Student: The target is a SnoaL-like domain-containing protein from Shewanella.

Target sequence: MINQAKIEHSGLVDDFIGLYQALNKDNLHLLAEVYDDNICFIDPMHQVNGLNALTQYFAKLYQNIGYIHFEIKEVLQDDTQASLFWQMQYRHPKLNKGEVVRVDGMSQLKFHQRIYFHRDYFDLGQMLYEHLPCMGGLIRLLKDRAAK

Starting minibinder: MSKKEKKQKELLEEFSEIFEERDKSLEALIEEYSEKGDDEEVEQLKELKEELAKEYEVQKKLMKELGSGLDKDEIIEIFVSHFLDFLVEFVFD

In silico complex, binder last:
């Protein structure tokens, strides 16, 4: 008999997915609907603690984004945690000459009634510095000099 | 000059070469887009070039202020981390 609890999606994870697919700079107050007040949020750029700080962080990220969409590839979850694999597509005027940037990533979520831990895994090159003029490969060059 | 001072000087010279290569590449792009009449791209490239030059001055000052207790790998990680913060701030700030 297969353990059905290991296959089921929680309502919170579905709410989280729906929220992220609707997020924009004007509705960030909705983060409170899925996140605990003491949320620990980590991505490759920052660690952010607390819902107020997280909301301010997202306000900065979303300020100049003209398009953003999350395509969910796979969800693995149990009663206390989830792993979501996705592709994010977004536009920013300073990146890729304003053309769409595609970022593959995953989110690790931990929760009870609300999410108290969220960590995103994605490549900063794929998200950011490969799309700035003349900046691609610079980090590798600096590290290569260190190895000599 | 101590061994650590010599190592720091050599590392700074290597960073100078990398910075100069990026600056020259940005200058070439600015000229290319100027010839195309793309004023918006030229302005963005000039902004990036100016901010990169400021970041390099910050990294030179940081190198001067680092103590003698760090090895080469530790220095590189500090600079890489600072440079990544600069790029994030340039785009999202």
């Amino acid at each position: 008999m297969i353990n059905q609890a290991k296959i089921e999606h929680s309502g919170l994870v579905d709410d989280f997915i729906g929220l992220y697919q609707a997020l924009n700079k004007d509705n960030l107050h909705l983060l409170a609907e899925v996140y605990d007040d003491n949320i620990c949020f980590i991505d490759p750029m920052h660690q952010v603690n607390g819902l107020n700080a997280l909301t301010q962080y997202f306000a900065k990220l979303y300020q100049n984004i003209g398009y953003i969409h999350f395509e969910i590839k796979e969800v693995l979850q149990d009663d206390t945690q989830a792993s979501l694999f996705w592709q994010m597509q977004y536009r920013h005027p300073k990146l890729n000459k304003g053309e769409v940037v595609r970022v593959d990533g995953m989110s690790q979520l931990k929760f009870h009634q609300r999410i108290y831990f969220h960590r995103d895994y994605f490549d900063l090159g794929q998200m950011l510095y490969e799309h700035l003029p003349c900046m691609g490969g610079l980090i590798r060059l600096l590290k290569d000099r260190a190895a000599k | 000059m101590s061994k650590k001072e010599k190592k720091q000087k050599e590392l700074l010279e290597e960073f100078s070469e990398i910075f100069e290569e990026r600056d020259k590449s940005l200058e070439a792009l600015i000229e290319e887009y100027s010839e195309k009449g793309d004023d918006e791209e030229v302005e963005q490239l000039k902004e990036l070039k100016e901010e990169l030059a400021k970041e390099y001055e910050v990294q030179k000052k940081l190198m001067k202020e680092l103590g003698s207790g760090l090895d080469k790998d530790e220095i590189i990680e500090i600079f890489v981390s600072h440079f990544l913060d600069f790029l994030v701030e340039f785009v999202f700030d």

Tutor: Every structure and outcome here is a computer prediction, with no lab measurement behind it.

Student: Is the binder predicted to bind better with its aspartate 73 edited to valine?

Tutor: No, far worse. Asp73, in the binder's third helix, only grazes target Ala146, and with valine the complex has no reliable pose. So faint a contact doesn't explain the drop. The starting design remains the running best.

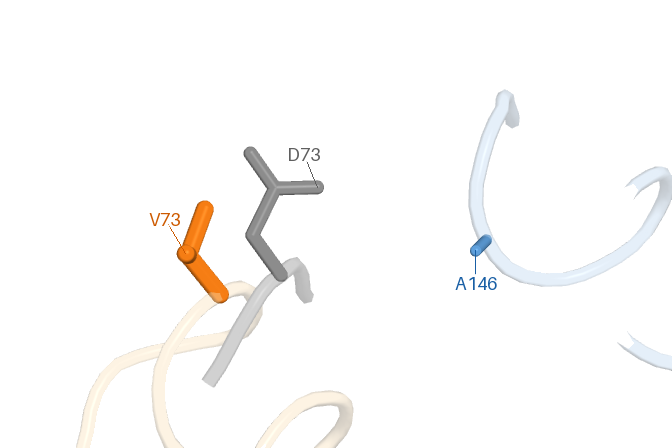
Aspartate 73 to valine near target Ala146, with the old side chain gray, the new one orange and target residues blue. These views use one predicted model apiece and draw its polar contacts as dashes; the description keeps to bonds found in a majority of the models.

Student: Better, worse or a tie for aspartate 73 to phenylalanine?

Tutor: Far worse in the prediction, again without a trustworthy pose. Both greasy replacements fail, so the aspartate's charge or polarity may matter beyond its brush with target Ala146.

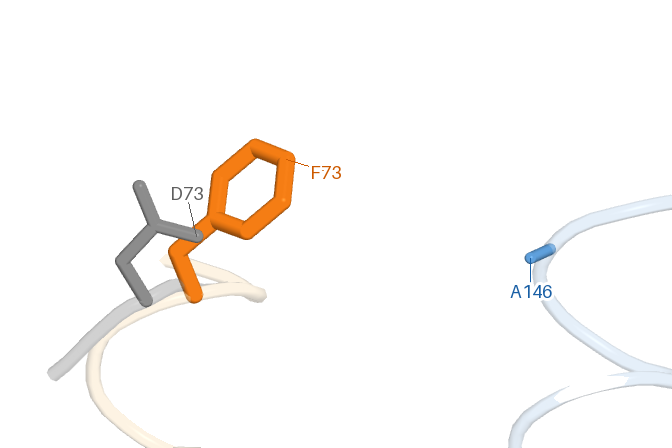
Aspartate 73 to phenylalanine, with target Ala146.

Student: Does phenylalanine 83 to aspartate improve predicted affinity?

Tutor: No, it drops sharply. The ring, on helix 3, packs against target Met135, Leu138 and Ile139, while the variant cannot be placed with confidence. Burying a charge in that oily patch is probably costly.

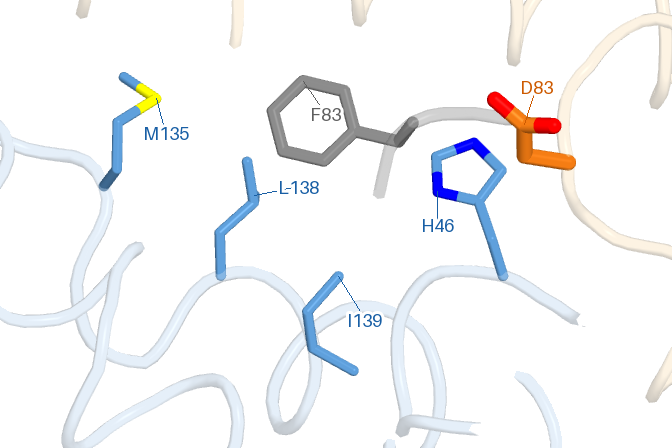
Phenylalanine 83 to aspartate, overlaid on the earlier design's pose, with target Met135, Leu138 and Ile139.

Student: What happens to affinity with leucine 45 to tyrosine?

Tutor: It is predicted to hold steady. Either side chain rests on target Pro133 from helix 2, so the larger ring seems to do the same job. Leucine stays.

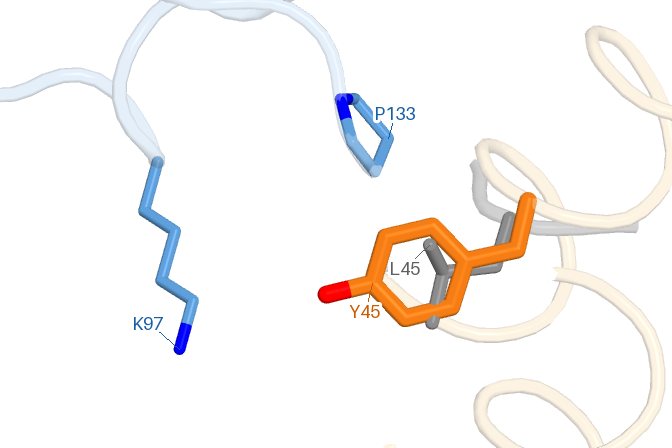
Leucine 45 to tyrosine, with target Lys97 and Pro133.

Student: How does leucine 84 to phenylalanine alter recognition of the target?

Tutor: Modelled recognition worsens. From helix 3, leucine touches target Tyr129 and Ile139, but phenylalanine keeps only Tyr129. Nearby, binder Val91 loses target Leu132. The rigid ring may fit less well and shift its neighbours.

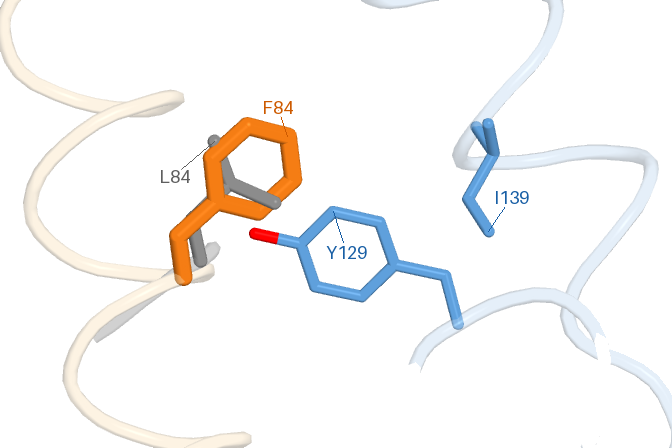
Leucine 84 to phenylalanine, with target Tyr129 and Ile139.

Student: Does the binder do better with glutamine 44 to phenylalanine?

Tutor: Yes, it is predicted to bind better. Glutamine, on helix 2, hardly reaches target Pro93 and Lys94, whereas phenylalanine packs against Lys94 and Pro133. A flat ring suits both a proline and the hydrocarbon stretch of a lysine, which probably explains the gain. This becomes the running best.

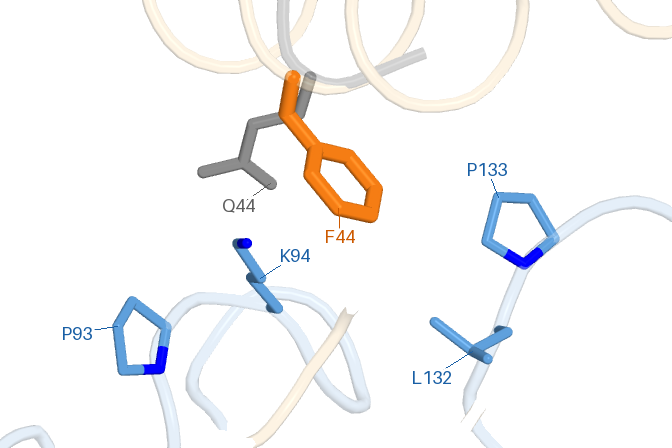
Glutamine 44 to phenylalanine, with target Pro93, Lys94, Leu132 and Pro133.

Student: How would you tag leucine 48 to isoleucine: better, worse or tie?

Tutor: Far worse than the running best, as computed. Leu48, on helix 2, lies against target Pro133, and with isoleucine no dependable pose emerges. The two are equally greasy, so shape is the likely cause: isoleucine branches next to the backbone, which is less comfortable in a helix.

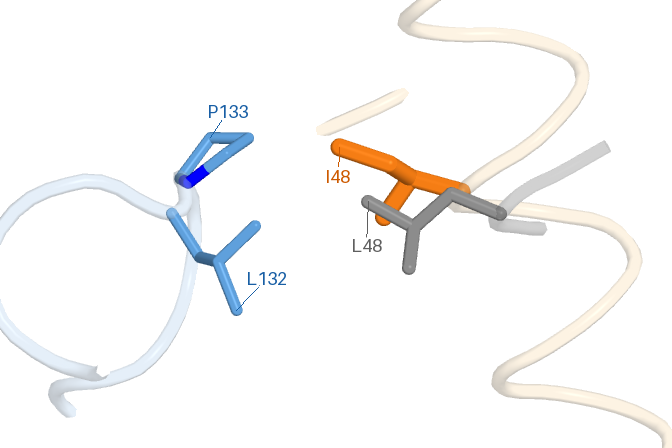
Leucine 48 to isoleucine, with target Leu132 and Pro133.

Student: Tell me whether phenylalanine 90 to leucine improves affinity.

Tutor: No, predicted affinity drops steeply. Phe90, late in helix 3, packs on target Lys94 and hydrogen-bonds to it through the backbone. The leucine variant's placement is uncertain. Leucine could make the same backbone bond, so the missing ring is the likelier problem.

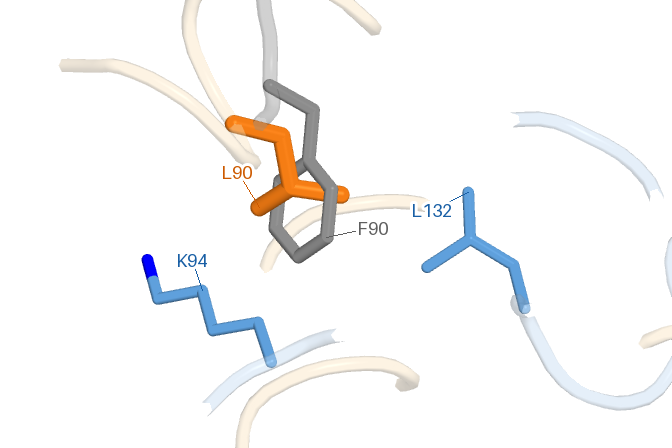
Phenylalanine 90 to leucine, with target Lys94 and Leu132.

Student: What happens to affinity with leucine 48 to tyrosine?

Tutor: It rises in the prediction. Where leucine touches only target Pro133, tyrosine packs on Leu132 too and hydrogen-bonds to the backbone of Pro133. Unlike isoleucine, it offers length and a hydroxyl without branching beside the backbone, which plausibly suits this loop. Elsewhere, target Lys97 trades a hydrogen bond with binder Tyr33 for a salt bridge with binder Asp38. The running best now carries Phe44 and Tyr48.

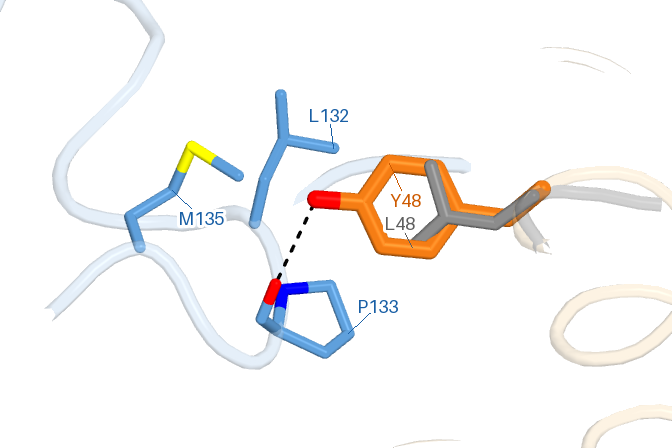
Leucine 48 to tyrosine, with target Leu132, Pro133 and Met135.

Student: How does aspartate 93 to glycine alter recognition?

Tutor: Predicted recognition is essentially unchanged. The binder's last residue gives up a salt bridge with target Lys60, which glycine scarcely touches. A charge pair on a loose chain end may be worth little. Aspartate stays.

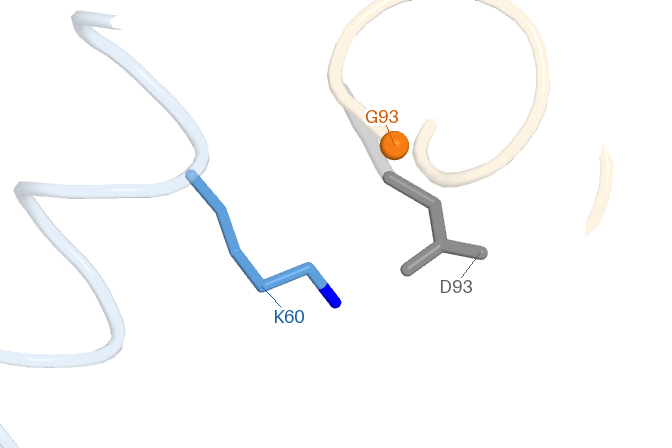
Aspartate 93 to glycine, with target Lys60.

Student: Is binding better with phenylalanine 90 to tyrosine?

Tutor: No, it is modelled as about the same. Tyrosine keeps both the packing and the backbone bond with target Lys94. Given leucine's result, the ring seems to count and the hydroxyl to add little. Phenylalanine stays.

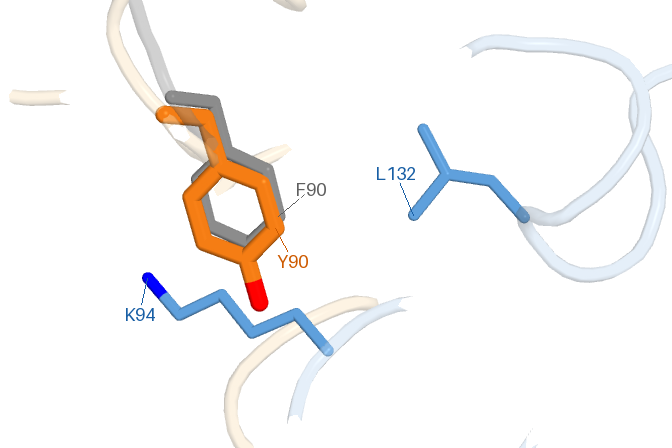
Phenylalanine 90 to tyrosine, with target Lys94 and Leu132.

Student: Better, worse or tie for leucine 45 to serine?

Tutor: Worse, by prediction. Leucine packs on target Pro133, while serine makes no lasting contact with the target. Since tyrosine is tolerated, this position seems to need enough nonpolar bulk to reach the proline.

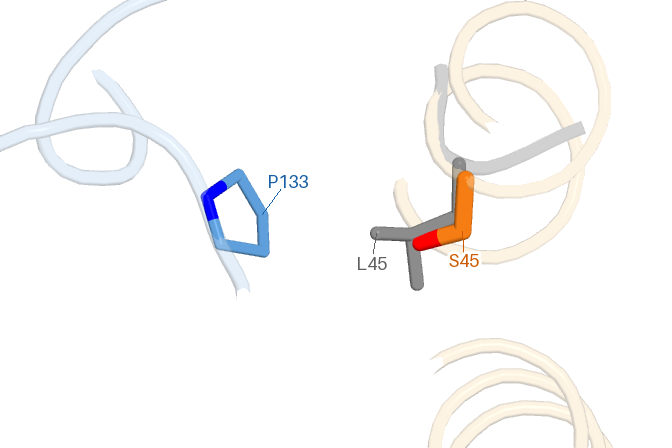
Leucine 45 to serine, with target Pro133.

Student: Does leucine 11 to isoleucine improve affinity?

Tutor: No, computed affinity is steady. Neither residue makes consistent contact with the target from this spot in helix 1, so a conservative swap presumably has little to affect. The running best stands.

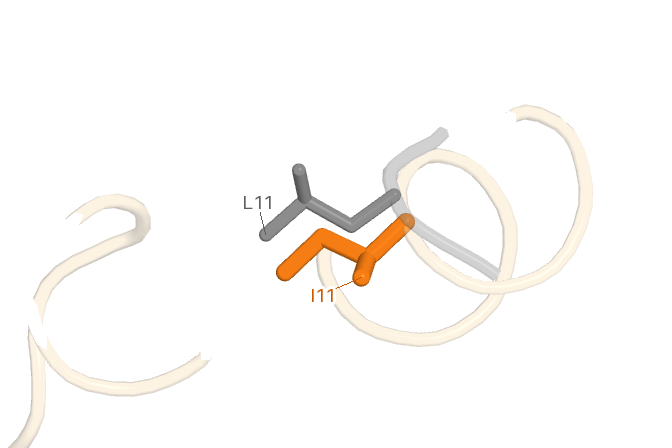
Leucine 11 to isoleucine, with no target residue near enough to draw.

Student: What does glutamate 41 to arginine do to affinity?

Tutor: It is expected to hold steady. Both side chains pack against target Lys97 from helix 2. Binder Asp38 loses its salt bridge to that lysine while binder Tyr33 regains its hydrogen bond, so charge here appears to matter little. The edit isn't kept.

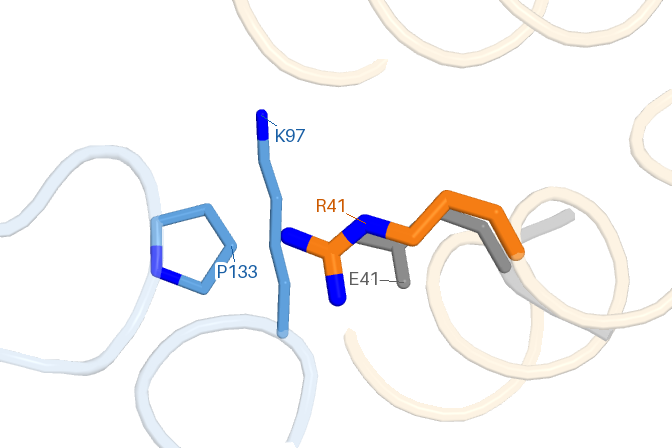
Glutamate 41 to arginine, with target Lys97 and Pro133.

Student: How does leucine 84 to glutamate change recognition?

Tutor: It worsens in the model. Glutamate still packs on target Tyr129, as leucine does, but brings a charge into largely nonpolar surroundings. With phenylalanine also worse, both leucine's shape and its greasiness seem to matter.

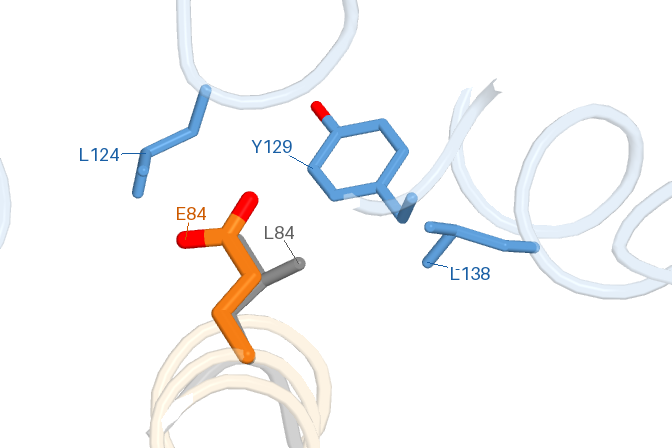
Leucine 84 to glutamate, with target Leu124, Tyr129 and Leu138.

Student: Does the binder bind better with leucine 87 to tryptophan?

Tutor: No, the prediction is far worse. In the running best this helix 3 leucine packs on target Leu132, and tryptophan adds Tyr129 and Met135. But binder Val91 loses target Leu132, and binder Val80 loses target Leu141. The bulky ring may push the helix out of its seat, though the contacts alone don't explain so large a drop.

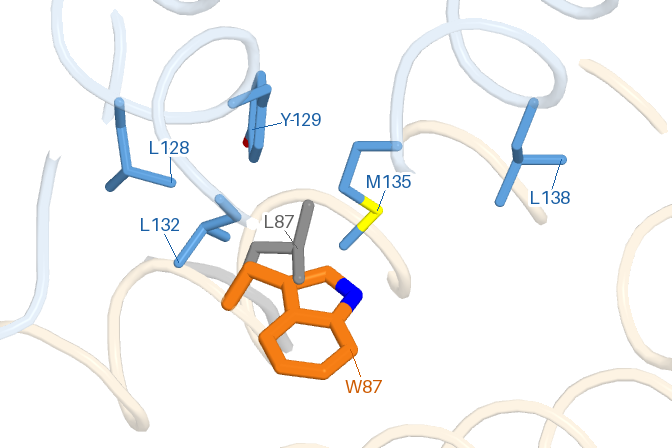
Leucine 87 to tryptophan, with target Tyr129, Leu132 and Met135.

Student: Which tag fits valine 88 to tyrosine: better, worse or tie?

Tutor: A predicted tie. Valine, on helix 3, packs against target Met45 and Leu128. Tyrosine keeps those, reaches His46, Tyr57 and Leu61, and hydrogen-bonds to Tyr57. Meanwhile binder Phe92 loses target Met45 and binder Asp93 loses its salt bridge, so gains and losses may cancel. Valine stays.

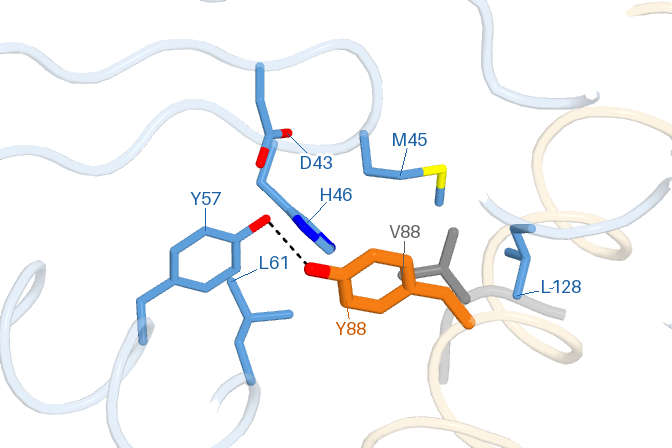
Valine 88 to tyrosine, with target Met45, His46, Tyr57, Leu61 and Leu128.

Student: Would aspartate 93 to glutamate improve affinity?

Tutor: No, predicted affinity is steady. The longer acid keeps the salt bridge with target Lys60. As glycine also ties, that bridge seems optional, and the running best is unchanged.

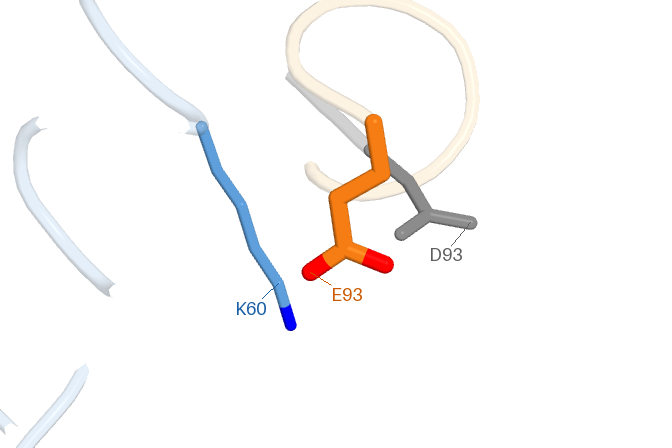
Aspartate 93 to glutamate, with target Lys60.

Student: Which design is best overall?

Tutor: The one combining glutamine 44 to phenylalanine with leucine 48 to tyrosine. It is predicted to bind far better than the start, with a confidently modelled interface.

Final sequence: MSKKEKKQKELLEEFSEIFEERDKSLEALIEEYSEKGDDEEVEFLKEYKEELAKEYEVQKKLMKELGSGLDKDEIIEIFVSHFLDFLVEFVFD

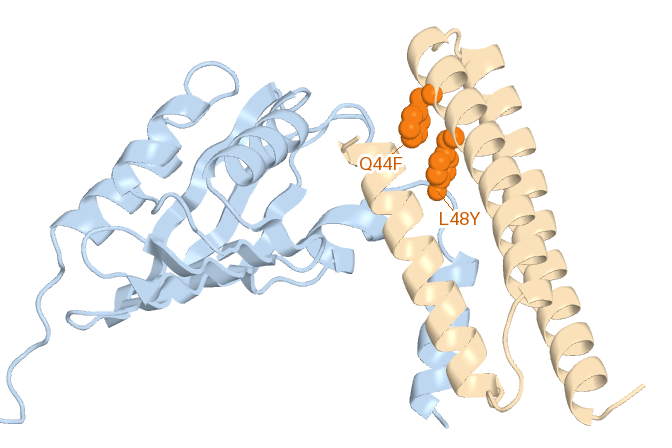
The final complex, with the target pale blue, the binder pale orange and the side chains that differ from the start as orange spheres.

Student: What does this target want from a binder?

Tutor: The predictions favor covering the target's Lys94, Leu132 and Pro133 with large nonpolar or aromatic side chains. On the binder, that means phenylalanine at 44, leucine or tyrosine at 45, tyrosine at 48, where it can hydrogen-bond to the target backbone, and phenylalanine or tyrosine at 90.

They also favor keeping the greasy face of helix 3: binder Phe83 against target Met135 and Leu138, Leu84 against Tyr129, and Leu87 against Leu132. Position 88 accepts valine or tyrosine. Binder Val91 and Phe92 pack around target His92, though no step tests them. Binder positions 11, 41 and 93 tolerate the edits tried.

They disfavor acids at binder positions 83 and 84, bulkier rings at 84 and 87, serine at 45, isoleucine at 48, leucine at 90, and greasy replacements for Asp73. Extra contacts alone don't ensure a predicted gain: the favored edits add rings on helix 2, against the target loop around Pro133.